# Designing a minibinder for a Roadblock/LAMTOR2 domain protein

The target is a Roadblock/LAMTOR2 domain-containing protein from Nitrosopumilales.

Target sequence: MLGSVETEFGLILDGILRMEKNVRYAAICNKYGEITAHVLRDGVKLHLNEYETSKLIREAVSSWHYRHQLSFKLGEGKFALAVYEKLIRLTVPLNNENLLLLTLDGFENVPRIVATIQKLKKKHTNLFK

Starting binder: MILLLKFSSKENLDEVLEKILKKLSSFPNFEITFFEKKDSDGSSSTYYVLVRIDDDDAVIVFDDEEIEEI

This is the structural model for those sequences.
Amino acid sequence: MLGSVETEFGLILDGILRMEKNVRYAAICNKYGEITAHVLRDGVKLHLNEYETSKLIREAVSSWHYRHQLSFKLGEGKFALAVYEKLIRLTVPLNNENLLLLTLDGFENVPRIVATIQKLKKKHTNLFK
Amino acid sequence: MILLLKFSSKENLDEVLEKILKKLSSFPNFEITFFEKKDSDGSSSTYYVLVRIDDDDAVIVFDDEEIEEI
């Protein structure tokens, strides 16, 4: 059963890629910035090497530690979107231990992607509690 | 530039997000973070959107929101 968490995460990430064509790369990482599961869309060329990718993931996790500290004033942090010339990144807290990270080809479909992810969180409450 | 935007519960998250992205689409670099604060009975929500733009000279106009520059 413990090994099946990574398998279940992988299946969820595969599902996201199937439902959302704009998603290039999907990962679930823990609160320490370690990748628990990830999927790259077939035929997509990564712009960053493994070292650079690891640093961006740790930065994303660290940013969410900061955002969660604002909850007393602003309420629940739902997602963050970072848009740069060569990188569009969407991050969504799944629970206190897990962060979903997506890289995207464009941001016009972000509202639909966010809605899809929120539904997945509710469908898998036993996994993300 | 850092802005904090506040939206009423009359707008749903999709409408708020589309409005913001339309206004930000001309900037090459930006970051937004969405927060939802539910009222005490859970019947309505206030959305807070923290916006960061890497351009100190940027000018943005929002018609229906309270704006606080940080």
């Amino acid at each position: 059963m413990l090994g099946s968490v990574e398998t279940e995460f992988g299946l969820i990430l595969d599902g996201i890629l199937r439902m959302e064509k704009n998603v290039r790369y999907a990962a679930i990482c823990n609160k320490y910035g370690e990748i628990t599961a990830h999927v790259l869309r077939d035929g997509v060329k990564l712009h960053l090497n493994e070292y650079e990718t690891s640093k961006l993931i740790r930065e994303a996790v660290s940013s969410w530690h900061y955002r969660h500290q604002l909850s007393f004033k602003l309420g629940e942090g739902k997602f963050a979107l970072a848009v740069y010339e060569k990188l569009i990144r969407l991050t969504v807290p799944l629970n206190n231990e897990n962060l979903l990270l997506l890289t995207l080809d464009g941001f016009e479909n972000v509202p639909r992607i966010v809605a899809t992810i929120q539904k997945l969180k509710k469908k898998h409450t036993n996994l993300f509690k | 530039m850092i802005l904090l935007l506040k939206f009423s519960s009359k707008e749903n998250l999709d409408e708020v997000l589309e409005k913001i992205l339309k206004k930000l689409s001309s900037f090459p670099n930006f970051e937004i973070t969405f927060f939802e604060k539910k009222d005490s009975d859970g019947s309505s929500s206030t959305y807070y959107v923290l916006v960061r733009i890497d351009d100190d000279d940027a000018v943005i106009v929002f018609d229906d929101e309270e704006i606080e520059e940080i």

All structures and binding effects here are computed, not measured, and the predictions may be mistaken.

## Step 1

The starting binder is the reference, the design to beat. In its second strand, E31 forms a salt bridge with target R67, F35 lies against target R67, L70 and L74 through G77, and E36 pairs its charge with target K78. What does E31L/F35K/E36I do?

Predicted affinity decreases sharply, and the reference stays. No reliable pose emerges, so the new contacts are unknown. Giving up both salt bridges while putting a charge in place of a well-packed ring is a plausible cause.

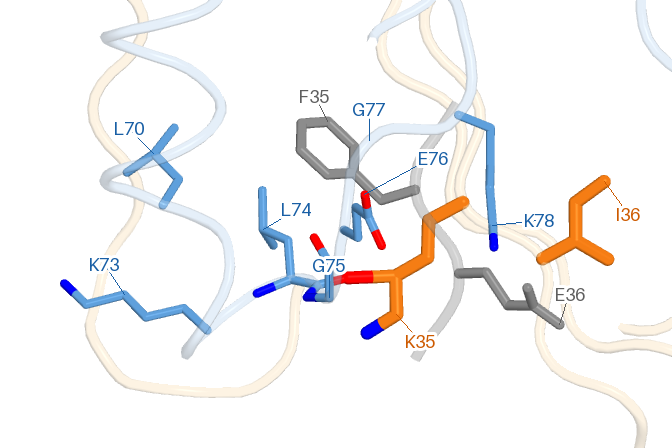
F35K and E36I near target L70 and K73 through K78, with old side chains gray, new ones orange and target residues blue. These views use one predicted model apiece and draw its polar contacts as dashes; some don't hold up in repeat predictions, and the text doesn't count them.

## Step 2

L4, in the binder's first strand, touches target L74. L17, in its first helix, meets target F79, V110 and P111, while E36 sits by target E76 and K78. How does L4D/L17F/E36K compare?

It is inferior by the score and is dropped. F17 adds target L81, but D4 leaves L74, K36 cannot form the salt bridge, and binder L13 and S25 lose contacts. Aspartate probably suits a leucine neighbor poorly, and lysine may repel K78.

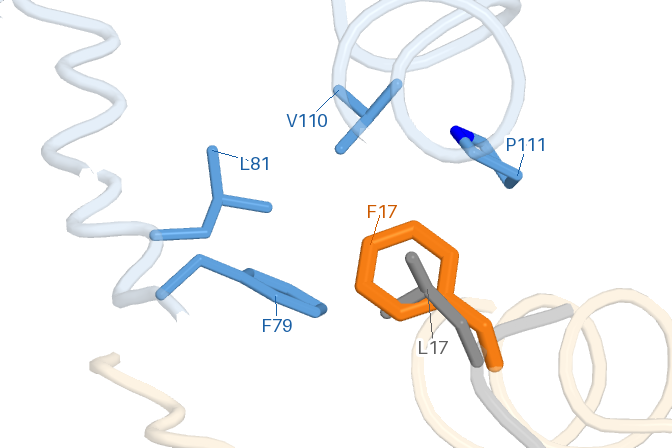
L17F beside target F79, L81, V110 and P111.

## Step 3

Binder I32 rests on target L81 and hydrogen-bonds to its backbone, F35 covers the patch around target L74, and L50, in the third strand, has no lasting target contact. What follows from I32K/F35M/L50K?

The calculation strongly disfavors it, leaving the reference in place. The complex cannot be modelled with confidence. Lysines at two hydrophobic positions could disturb the interface or the fold, and methionine may not replace the ring's broad surface.

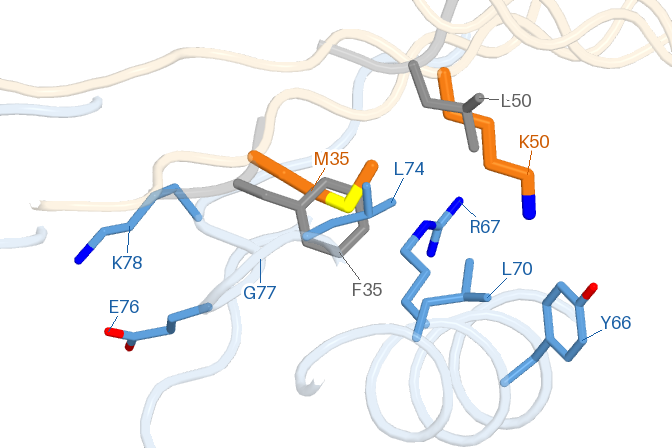
F35M and L50K with target Y66, R67, L70, L74, E76, G77 and K78.

## Step 4

Helical D14 of the binder only grazes target P111. E36 has its salt bridge to target K78 but also lies near the like-charged target E76. What is the effect of D14E/E36A?

Predicted affinity increases, and this becomes the reference. The longer E14 settles against target P111 and A115. A36 keeps the backbone bond to E76 and still touches K78, so the salt bridge is dispensable here. Added helix packing, relief of repulsion, or both could explain the gain.

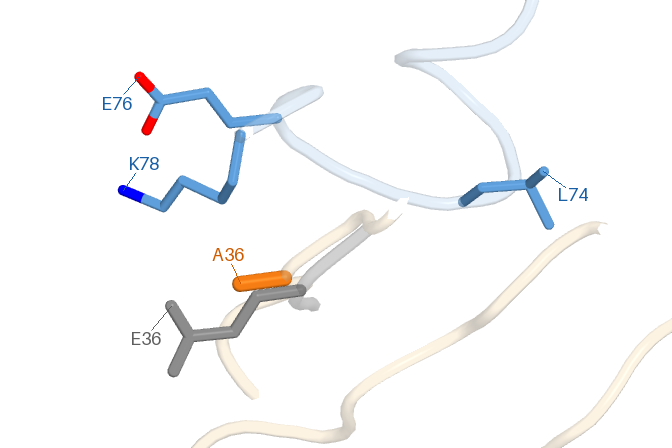
E36A with target L74, E76 and K78.

## Step 5

Binder E14 now meets target P111 and A115. F30, in the second strand, lies against target V83 and F107, and Y48, in the third, against target L74. How does E14W/F30I/Y48V fare?

It is predicted to weaken binding greatly and is discarded. W14 additionally reaches target V114, and V48 still touches L74. I30 keeps its backbone bond to V83 but loses both side-chain contacts, and binder E31 leaves target A82. Losing the ring at 30 is the most visible suspect, though the changes are not separated.

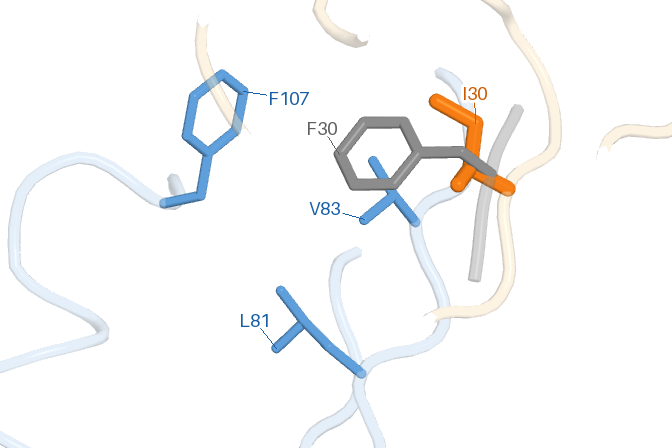
F30I beside target L81, V83 and F107.

## Step 6

In the binder's second strand, N29 touches target Y84, while T33 hydrogen-bonds to target R67 and rests on it and A80. What happens with N29T/T33V?

Predicted affinity decreases, so the reference holds. T29 still meets Y84, but V33 loses its packing and bonds to R67 only through its backbone. Binder E31 trades its R67 salt bridge for a hydrogen bond to Y84. Valine resembles threonine without the hydroxyl, which suggests that this group helps hold the arginine.

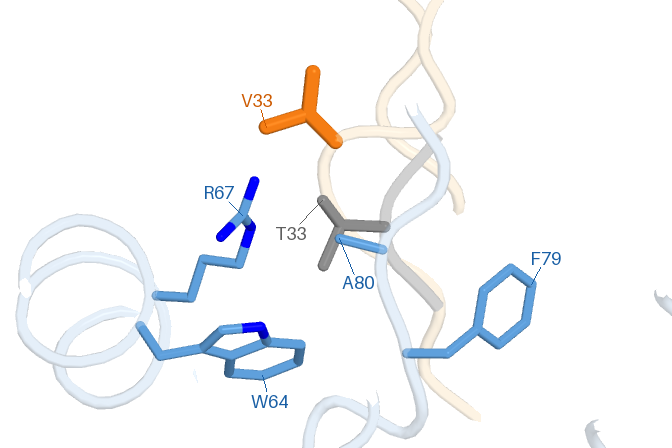
T33V with target W64, R67, F79 and A80.

## Step 7

The binder's helical L21 contacts target F107, V110 and P111. Along its second strand, I32 meets target L81 and A36 meets target E76 and K78. Where does L21I/I32V/A36M stand?

This variant is disfavored by the calculation and set aside. I21 adds L81, while V32 and M36 keep their partners, so the contacts do not explain the decline. Isoleucine's lower preference for helices, or looser filling by valine, might contribute.

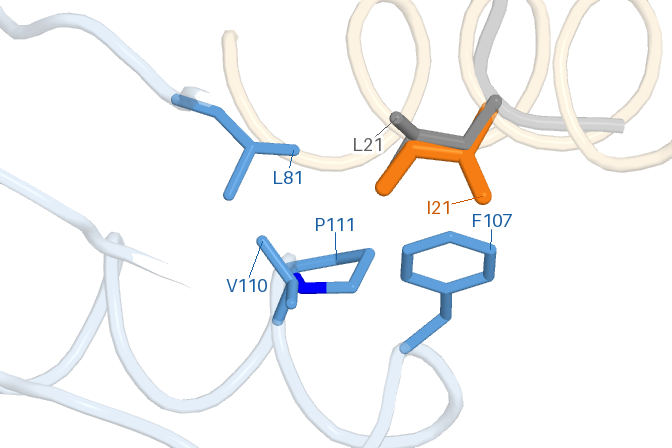
L21I among target L81, F107, V110 and P111.

## Step 8

Binder T33 and F35 both touch target R67, and F35 extends across target L70 and L74 through G77. What comes of T33Y/F35K?

The result is far inferior by the score, and neither change is kept. Y33 reaches G77 but loses the hydrogen bond to R67. K35 loses R67 and L70, and binder K37 comes away from target K73 through G75. Lysine probably covers this patch poorly and may be repelled by the arginine, while tyrosine may crowd the site.

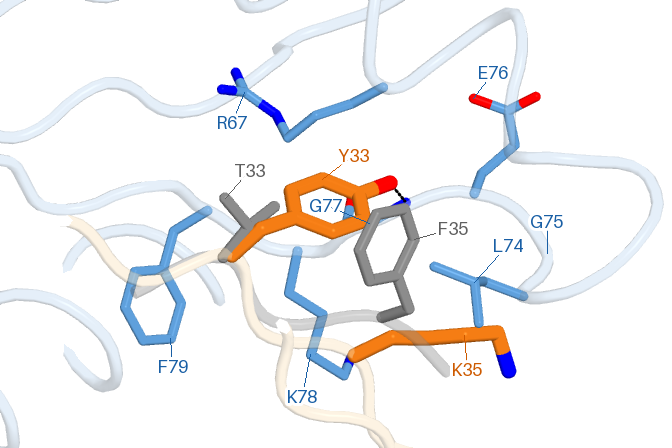
F35K and T33Y with target R67 and L74 through F79.

## Step 9

Binder I32 and F34 lie on target L81 and F79, respectively, and pair with the backbone of that target strand. G42 sits in a loop with no stable target contact. What does I32L/F34V/G42F do?

It is predicted to strengthen binding, and all three changes enter the reference. L32 and V34 keep the same partners and backbone bonds, and F42 makes no steady contact, so the contacts leave the gain unexplained. Valine's preference for strands or a better fit of leucine could help, but no single change can be credited.

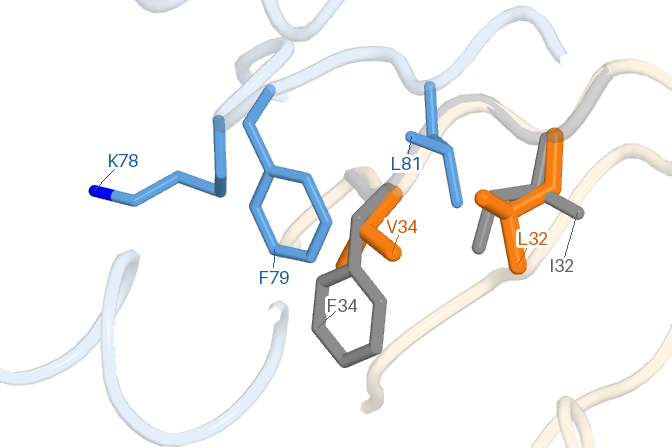
F34V and I32L against target K78, F79 and L81.

## Step 10

S25, in the binder's first helix, touches target F107. K37, in its second strand, hydrogen-bonds to the backbone of target K73 and lies along K73 through G75. How does S25K/K37P compare?

The pair is predicted to weaken binding and is not retained. K25 still meets F107, but P37 gives up the lysine's contacts and instead bonds through its backbone to target K78. Proline has neither the reach nor a hydrogen-bond donor, which probably accounts for the loss.

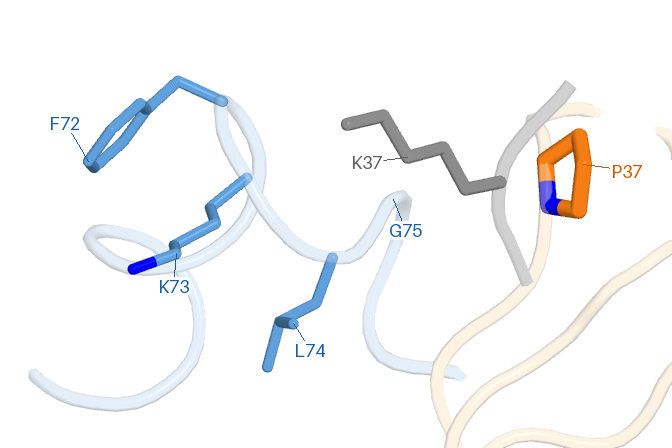
K37P near target F72, K73, L74 and G75.

## Step 11

In the reference, binder N29 touches target Y84 and hydrogen-bonds to the backbone of target E85. T33 bonds to target R67, and Y48 leans on target L74. What is the outcome of N29T/T33V/Y48N?

Predicted affinity decreases, and the reference is unchanged. T29 and V33 retain their packing but lose those hydrogen bonds. N48 touches L74 and gains a bond to its backbone, which apparently does not make up for the missing polar contacts and aromatic surface.

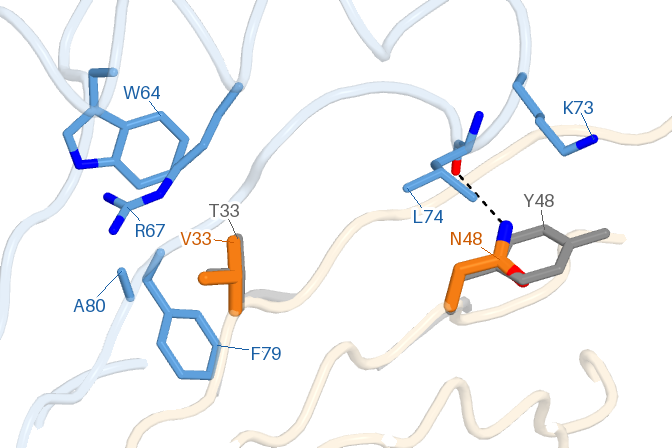
T33V and Y48N with target W64, R67, K73, L74, F79 and A80.

## Step 12

The binder's loop residue S43 has no regular partner on the target, whereas Y48 contacts target L74. How does S43R/Y48N fare?

The calculation disfavors it, so it goes no further. R43 finds no steady partner either, and N48 again touches L74 and bonds to its backbone. Position 48 is the likelier cause: a large ring may cover the leucine, or support the binder's own sheet, better than a small amide.

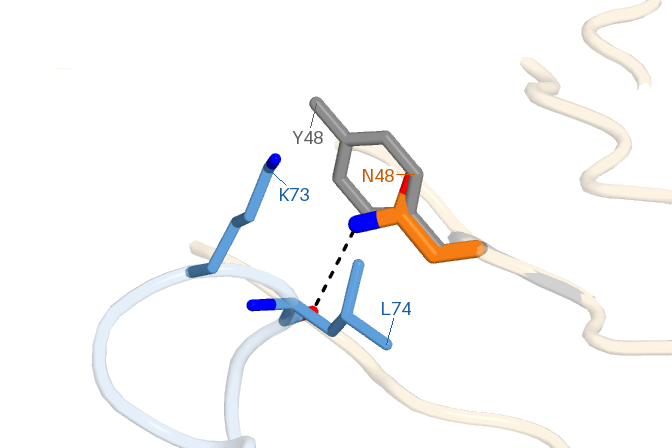
Y48N beside target K73 and L74.

## Step 13

Binder E18, in the first helix, rests against target P111, and S43 makes no lasting contact. What does E18R/S43R do?

Predicted affinity is essentially unchanged, and the reference stays. R18 only brushes P111, and R43 remains unengaged. Tolerating a charge reversal suggests that position 18 is peripheral. S43R also looks harmless, which supports Y48N as the source of the decline in step 12.

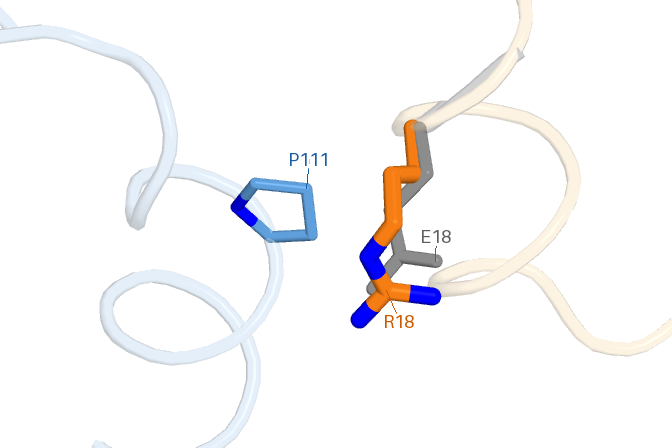
E18R next to target P111.

## Step 14

Binder S25 touches target F107, N29 meets target Y84 and the E85 backbone, and S43 has no settled partner. What follows from S25K/N29T/S43R?

The variant is about level by the score and is not adopted. K25 and T29 keep their packing, R43 adds no stable contact, and the E85 hydrogen bond disappears at little apparent cost. This points toward K37P in step 10 and T33V in step 6 as the costly changes.

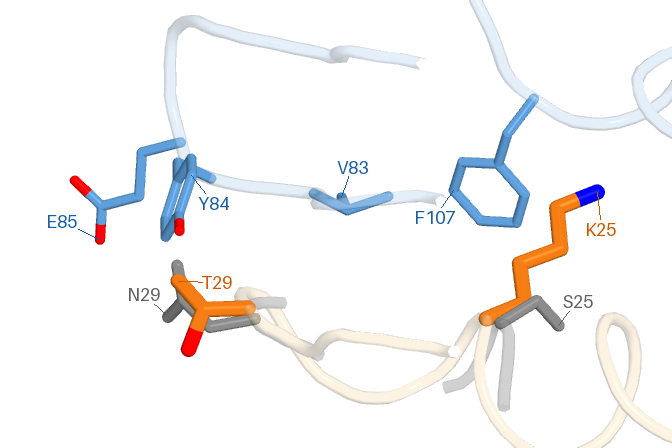
N29T and S25K with target V83, Y84, E85 and F107.

## Step 15

Binder S25 contacts target F107, T33 hydrogen-bonds to target R67, and Y48 lies on target L74. How does S25K/T33V/Y48N compare?

This combination is predicted to weaken binding and is left behind. K25 keeps its contact, V33 packs without the hydrogen bond, and N48 bonds to the L74 backbone. Binder L21, V34 and L50 each pick up a contact, but these seem not to offset removing the hydroxyl at 33 and the ring at 48.

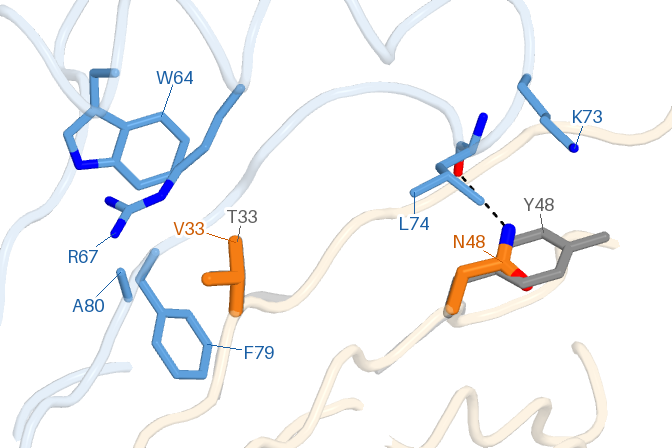
T33V and Y48N near target W64, R67, K73, L74, F79 and A80.

## Step 16

Neither D39, in a binder loop, nor T46, in its third strand, touches the target consistently. What is the effect of D39N/T46P?

It is inferior by the score, and the reference stands. N39 skims target E76 and K78, while P46 has no steady contact. Binder K37 and F42 gain contacts with K78, but K37 loses its bond to target K73, and binder E18 and L21 leave target P111. Proline may distort the strand and shift the binder indirectly.

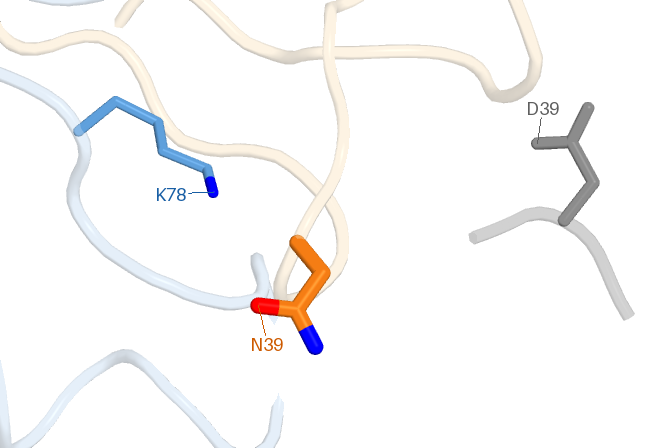
D39N near target K78, with the old binder superimposed on the new pose.

## What the target wants from a binder

The best design is the one from step 9, carrying D14E/I32L/F34V/E36A/G42F. Its predicted affinity exceeds that of the start, and its interface is modelled with confidence.

Final binder: MILLLKFSSKENLEEVLEKILKKLSSFPNFELTVFAKKDSDFSSSTYYVLVRIDDDDAVIVFDDEEIEEI

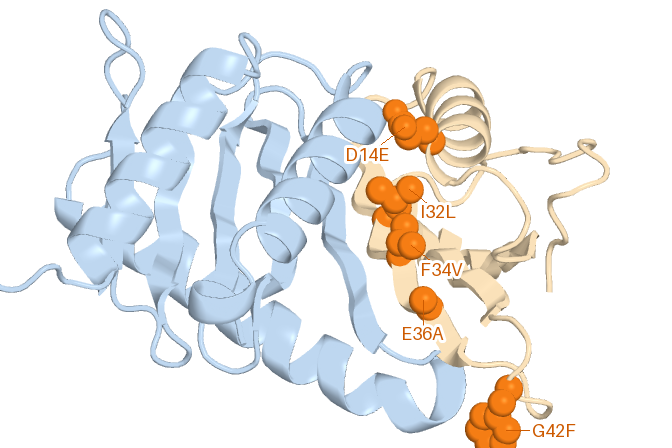
The whole final complex, with the target pale blue, the binder pale orange and side chains that differ from the start as orange spheres.

The predictions favor a binder strand whose positions 30, 32, 34 and 36 hydrogen-bond to the target backbone between E76 and V83. On it, they favor phenylalanine at 30 against target V83 and F107, leucine at 32 against L81, and valine at 34 against F79. Position 36 does well with a small, neutral alanine between the opposite charges of target E76 and K78.

The favored designs also keep binder T33's hydroxyl for target R67, F35's ring across the patch from R67 to G77, and K37's reach to the K73 backbone. Binder L4 and Y48 cover target L74, while helical L17 and L21 supply hydrophobic contact around target F79, F107 and P111, joined by E14 at P111. Binder positions 18, 25, 29 and 43 appear more tolerant.

The calculations argue against charges at the binder's hydrophobic positions 4, 32 and 35, prolines in its strands, and loss of the rings at 30, 35 and 48 or of threonine at 33. Since every variant combines changes, these preferences for individual residues remain inferences.